A helical minibinder on the intracellular domain of MgtE

The surface covered by the binder was a mostly helical patch near the C-terminal end of the target, with hydrophobic side chains in the middle and charged ones around the rim. The target was the MgtE magnesium transporter intracellular domain-containing protein from Paenibacillus, possibly just one domain of it.

Target sequence: MIKLNQYEYKEEYTYYMLQALREGDKEVFRKDFLNLHPTDQTEFFLSLDDNRRLRIYSFLHPTEFSEIFSELNPDMQKKIIVELDRKYAIDMLNELPSDDAADFFGLLTHKEADFFLTRMEKDAFL

Starting binder sequence: MTKEQAKRLLKIFTAISELEDKNEKLKAAGKENSPEFKRNMKIMQKLKEEASKLIEEIAKEEEAQ

Predicted complex (target, then binder):
């Protein structure tokens, strides 16, 4: 596990992760990204634009993303949850302890919960 | 919403998602007219109605605040 603040080649490490993500090199990205300390994983994720985030969701298993999701503040959790495919989101939430998943849902208004039920299914083709 | 409402809602969403997966597999196997596919659709509709009722209860509580 690598902690980037203590890693001499931080800029190169980040550059190669971004390159692998940009080029769609899933296994190269996974090897380097999953070797990071969880805090660095979350910081890298938060630095990404919308298109890069969509690609990272396709490269990470729900279990792996649940560890990032749990570190996000509530406003960011609400933003990210609507970006996820509904199936992936439910699988990811079920990887959390049930009380943590309930704490997240407890933050939602009825409109936000309804949006998750009826309008949060992402149709990537529309 | 309360923690109990949140746990119940997540259980409903999970059950719907599992039935959607089963029906996607049935459709891929050419079985979308099968009794199992139709039964799954009926159960999903009831679960969606349960979720909607729970969301309405949450909405009333929010308006009372």
């Amino acid at each position: 596990m690598i902690k980037l603040n203590q890693y001499e080649y931080k800029e190169e490490y980040t550059y190669y992760m971004l390159q692998a993500l940009r080029e769609g090199d899933k296994e190269v990205f996974r090897k380097d990204f999953l070797n990071l300390h969880p805090t660095d994983q979350t910081e890298f994720f938060l630095s990404l634009d919308d298109n890069r985030r969509l690609r990272i969701y396709s490269f990470l298993h729900p279990t792996e993303f649940s560890e990032i999701f749990s570190e996000l503040n509530p406003d960011m959790q609400k933003k990210i949850i609507v970006e996820l495919d509904r199936k992936y989101a439910i699988d990811m939430l079920n990887e959390l302890p049930s009380d943590d998943a309930a704490d997240f849902f407890g933050l939602l208004t009825h409109k936000e919960a309804d949006f998750f039920l009826t309008r949060m299914e992402k149709d990537a083709f529309l | 919403m309360t923690k109990e409402q949140a746990k119940r809602l997540l259980k409903i969403f999970t059950a719907i998602s599992e039935l959607e997966d089963k029906n996607e597999k049935l459709k891929a196997a050419g079985k979308e007219n099968s009794p199992e596919f139709k039964r799954n659709m009926k159960i999903m509709q009831k679960l969606k109605e349960e979720a909607s009722k729970l969301i309405e209860e949450i909405a009333k509580e929010e308006e009372a605040q």

The binder had two helices and 65 residues, and every residue mentioned here with a higher number belongs to the target. All structures were computer models, and all effects on binding were predicted from them, not measured. Each mutant was built on the current lead, the best design up to that point, and compared with it.

The first mutant had methionine in place of Glu62, which lay on the second helix against the target's Thr109 and His110 and made hydrogen bonds to His110, including its backbone. The predicted effect was strongly negative. Methionine held no steady contact, and the binder's Ile58 also left His110. Losing the carboxylate probably unfastened this end of the helix.

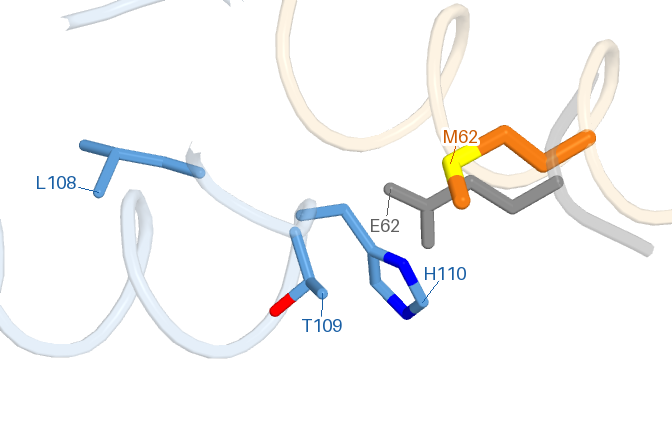
Methionine in place of Glu62 near the target's Leu108, Thr109 and His110, with the old side chain gray, the new one orange and target residues blue. In every panel, a dashed line is a polar contact in that particular model; some don't hold up in repeat predictions, and the text doesn't count them.

The next mutant combined arginine in place of Lys7, alanine in place of Ser17 and valine in place of Ala51. Lys7 had paired with Asp99 and touched Ala102, Ser17 had rested on Ile90, and Ala51 on Leu117. It underperformed in silico. Arginine kept only the salt bridge, alanine merely grazed the target, and valine stayed on Leu117, while Leu9 and Ile55 lost hydrophobic contacts. Packing seemed looser, though no single mutation could be blamed.

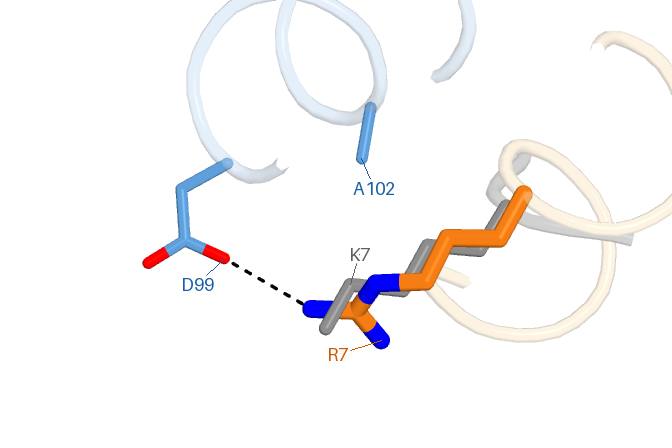
Arginine in place of Lys7, with the target's Asp99 and Ala102.

Then came phenylalanine in place of Met1, lysine in place of Ala51 and leucine in place of Ile55. Met1 had lain against Phe105, Gly106 and Leu108, Ala51 against Leu117, and Ile55 against His110, Ala113, Asp114 and Leu117. This mutant came out far behind in the prediction. It had no reliable modelled position on the target, so contacts could not reveal the cause.

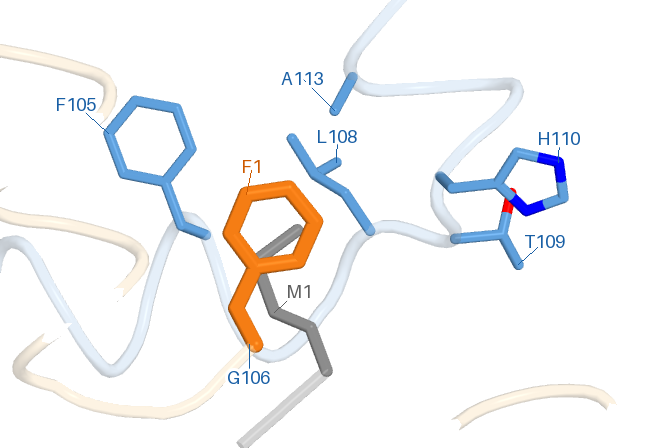
Phenylalanine in place of Met1, near the target's Phe105, Gly106 and Leu108.

Another mutant carried phenylalanine in place of Leu10, which touched Leu93 and Phe105, and leucine in place of Lys48, which only brushed Leu117. It outperformed the starting design in silico and became the current lead. Phe10 kept the old partners and added Asn94 and Ala101, while Leu48 reached Leu117, Glu121 and Phe125. Both plausibly buried more nonpolar surface, but their contributions were not separated.

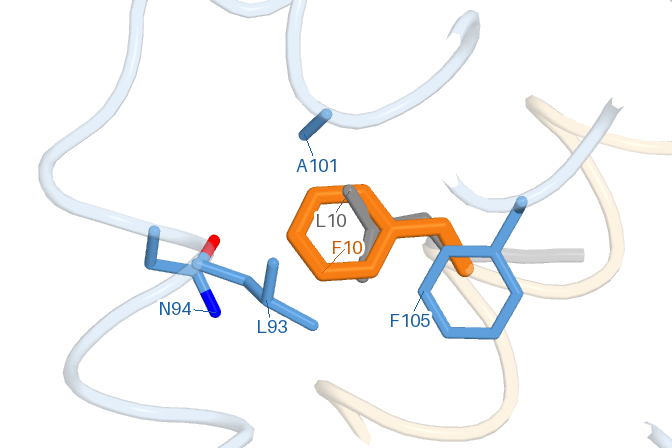
Phenylalanine in place of Leu10, among the target's Leu93, Asn94, Ala101 and Phe105.

Asparagine was then tried in place of Ser17, the first-helix residue resting on Ile90. The predicted effect was neutral, and the mutation was set aside. The amide made hydrogen bonds to Arg86, Asp91 and the Lys87 backbone, but Ala6 and Lys7 slipped off Ala102 and Glu20 lost a hydrogen bond. Gains and losses may have cancelled.

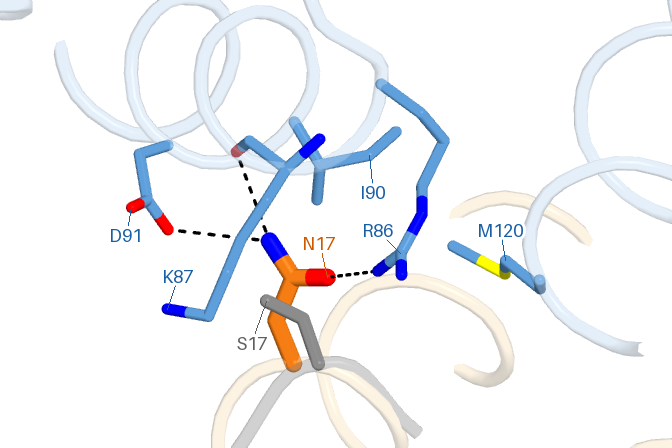
Asparagine in place of Ser17, beside the target's Arg86, Lys87, Ile90 and Asp91.

One turn along, threonine went in place of Asp21, which formed a salt bridge with Lys87. The mutant came out ahead in the prediction and took over as the current lead. Threonine simply leaned on Lys87. Exposed salt bridges often contribute little because water competes for both charges, which might explain why this one was dispensable.

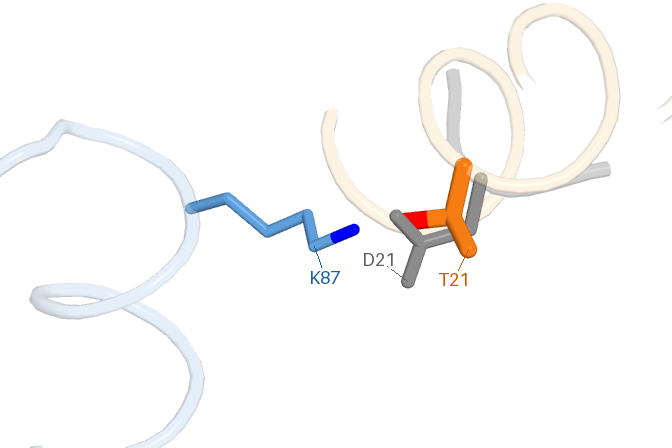
Threonine in place of Asp21, next to the target's Lys87.

Next was leucine in place of Ile16, which sat against Met120. It performed about the same in silico and was not kept. Leucine only skimmed Leu117 and Met120, suggesting that little depended on the exact shape here.

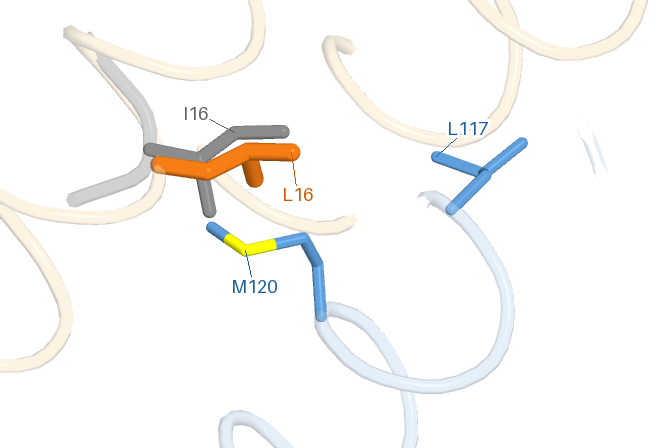
Leucine in place of Ile16, with the target's Leu117 and Met120.

Glutamate in place of Arg39 reversed a second-helix charge that had no lasting target contact. The prediction hardly moved, and arginine stayed. Glutamate found no partner either, presumably being too far from the interface.

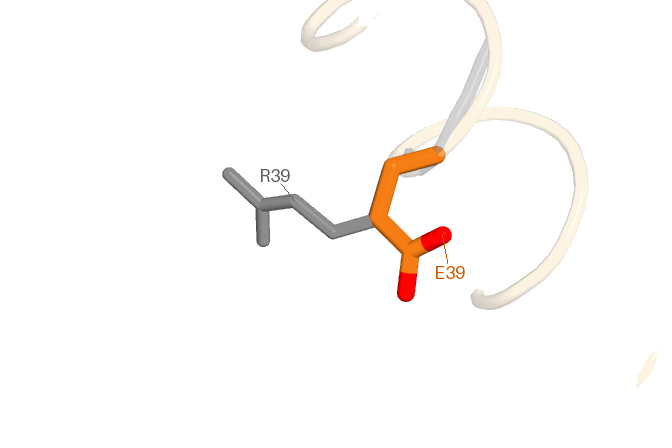
Glutamate in place of Arg39, with no target residue close enough to draw.

The following mutant joined leucine in place of Ile16, asparagine in place of Ser17 and methionine in place of Gln45. The old residues had touched Met120, Ile90 and, faintly, Phe125, respectively. The predicted effect was negative. Yet Leu16 met Met120, Asn17 made its hydrogen bonds again, and Met45 settled on Phe125, so the contacts did not account for the decline.

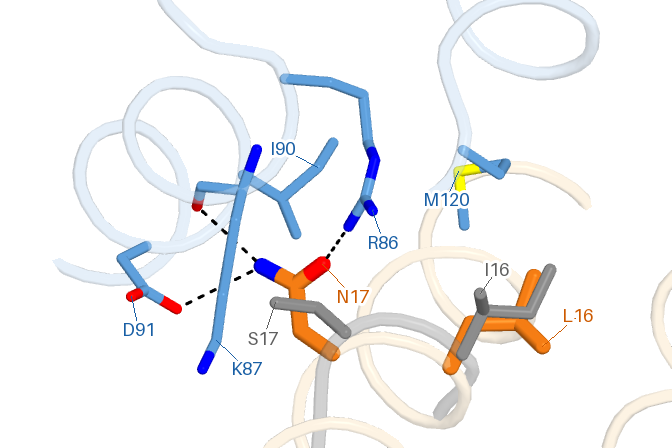
Asparagine in place of Ser17 and leucine in place of Ile16, near the target's Arg86, Ile90, Asp91 and Met120.

Leucine was also tested in place of Ile12, which made no persistent contact with the target. It came out level in the prediction and was dropped. Leucine likewise stayed clear of the target, so it probably had little to alter.

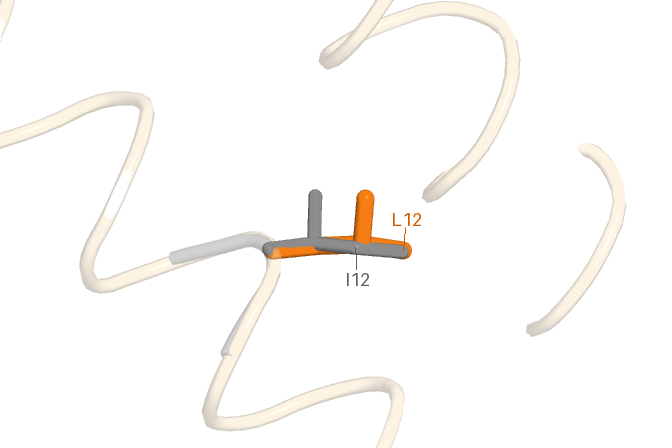
Leucine in place of Ile12, with no target residue within drawing range.

A further mutant had tyrosine in place of Phe13, glutamine in place of Ser52 and aspartate in place of Glu62. Phe13 had nestled among Phe105, Phe116, Leu117 and Met120, Ser52 had grazed Leu117, and Glu62 had gripped Thr109 and His110. The predicted effect was negligible, leaving the current lead unchanged. Tyrosine kept the ring's contacts and added a hydrogen bond to the Ala113 backbone, while glutamine remained marginal. Aspartate, unlike methionine earlier, still hydrogen-bonded to His110, perhaps preserving what mattered there.

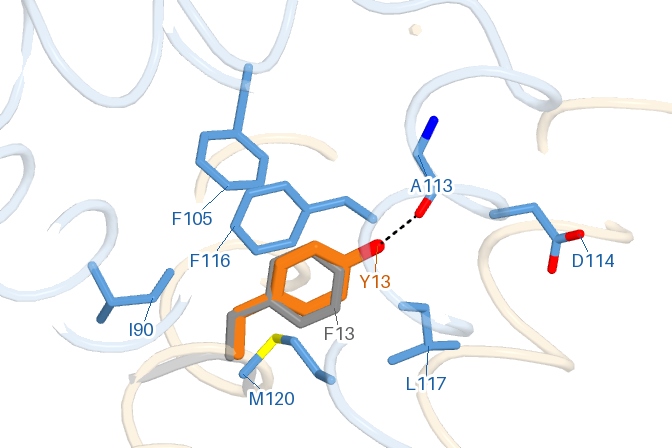
Tyrosine in place of Phe13, near the target's Phe105, Ala113, Phe116, Leu117 and Met120.

Leucine in place of Ile16 and asparagine in place of Ser17, the residues on Met120 and Ile90, then returned with isoleucine in place of Glu20, which touched Asp123 and hydrogen-bonded to the Ala124 backbone. This trio outperformed the current lead in silico and replaced it. Ile20 fitted among Arg86, Met120, Asp123 and Ala124, Leu16 lay on Met120, and Asn17 bonded to Arg86 and Asp91. The binder's Glu24 also gained a salt bridge with Arg86. Trading an acid beside Asp123 for a nonpolar group was a plausible benefit, although Ile20 was never tested alone.

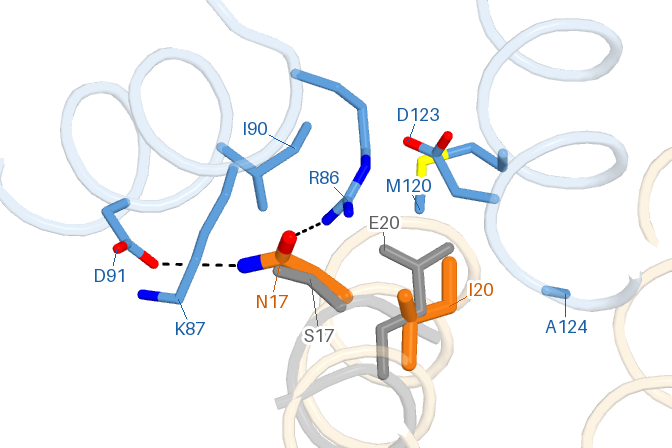
Isoleucine in place of Glu20 and asparagine in place of Ser17, with the target's Arg86, Asp91, Met120, Asp123 and Ala124.

Methionine in place of Gln45, which now had no stable contact, was tried by itself. The mutant tied in the prediction and was not carried forward. Methionine reached Phe125 again, but this peripheral contact apparently added little.

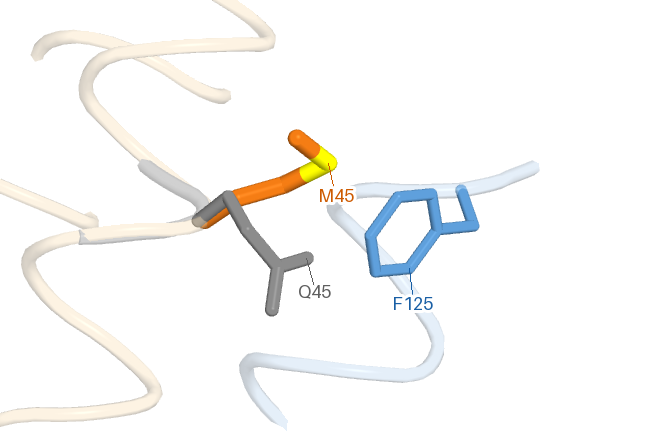
Methionine in place of Gln45, beside the target's Phe125.

At the binder's N-terminus, leucine went in place of Met1, which rested on Phe105, Gly106 and Leu108. It underperformed badly in silico. Leucine kept Gly106 and Leu108 but missed Phe105, as did Leu9, and Leu48 left Leu117. Methionine's long, flexible chain may have fitted where a branched one could not, a reading also compatible with the earlier mutant bearing a rigid phenylalanine here.

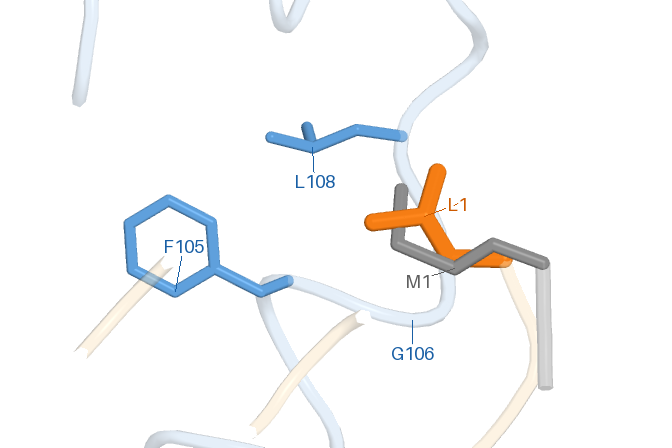
Leucine in place of Met1, with the target's Phe105, Gly106 and Leu108.

Glycine in place of Leu16 removed a side chain that lay on Met120. The predicted effect was close to nil, and leucine remained. Glycine scarcely reached Met120, and a few other contacts lapsed, including the Glu24 salt bridge. However, the binder's Phe13 and Leu48 now touched Met120, possibly compensating.

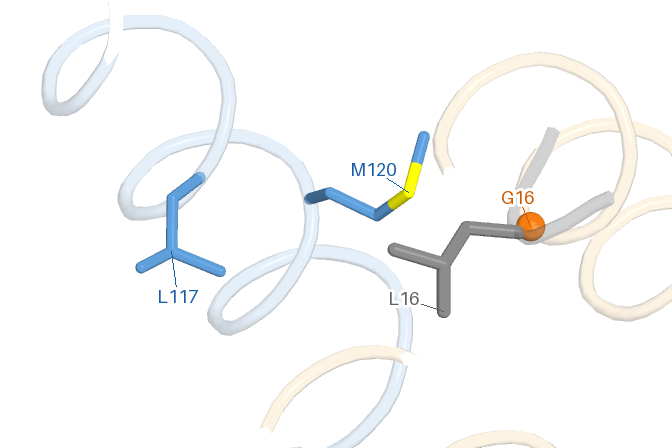
Glycine in place of Leu16, near the target's Leu117 and Met120.

Isoleucine was tried in place of Met44, a second-helix residue lying against Ala124. It came out ahead in the prediction and became the current lead. Isoleucine itself made only glancing contact with Ala124. Elsewhere, Thr21 gained a hydrogen bond to Arg86 and Gln45 met Phe125, but Leu48 left Phe125, Asn17 left Lys87, and Glu24 approached the like-charged Asp123. These mixed shifts offered no clear explanation.

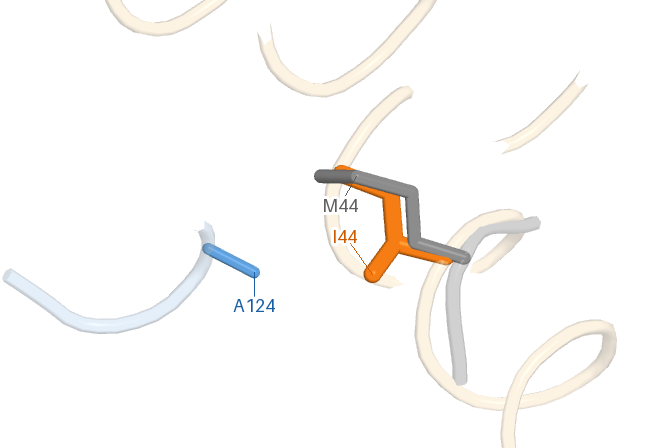
Isoleucine in place of Met44, next to the target's Ala124.

That mutant was the best overall and came out far ahead of the starting design in the prediction, with a confidently modelled interface. It carried Phe10, Leu16, Asn17, Ile20, Thr21, Ile44 and Leu48.

Final binder sequence: MTKEQAKRLFKIFTALNELITKNEKLKAAGKENSPEFKRNMKIIQKLLEEASKLIEEIAKEEEAQ

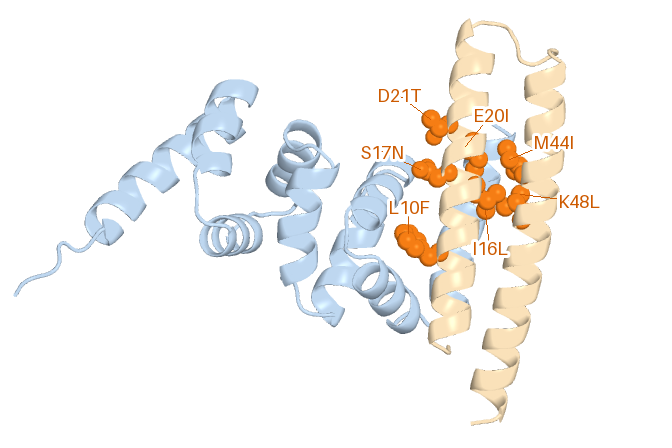
The whole final complex, with the target pale blue, the binder pale orange and side chains that differ from the start as orange spheres.

For this target, the predictions favored a hydrophobic center with polar contacts at its edges. On the binder, that meant methionine at position 1 and aromatic rings at 10 and 13 around the target's Phe105, with Leu48, Ala51 and Ile55 covering Leu117. Position 62 suited an acid able to hydrogen-bond to His110. Toward the target's Arg86, Lys87 and Asp123, the preferred designs had nonpolar isoleucine at 20 and neutral threonine at 21, with isoleucine at 44 nearby. Support for Phe10, Ile20 and Leu48 came only from combined mutations, and positions 12, 16 and 39 appeared tolerant. The predictions argued against replacing Met1, against a nonpolar residue at 62, and against assuming that extra hydrogen bonds, as at 17, would by themselves improve a design.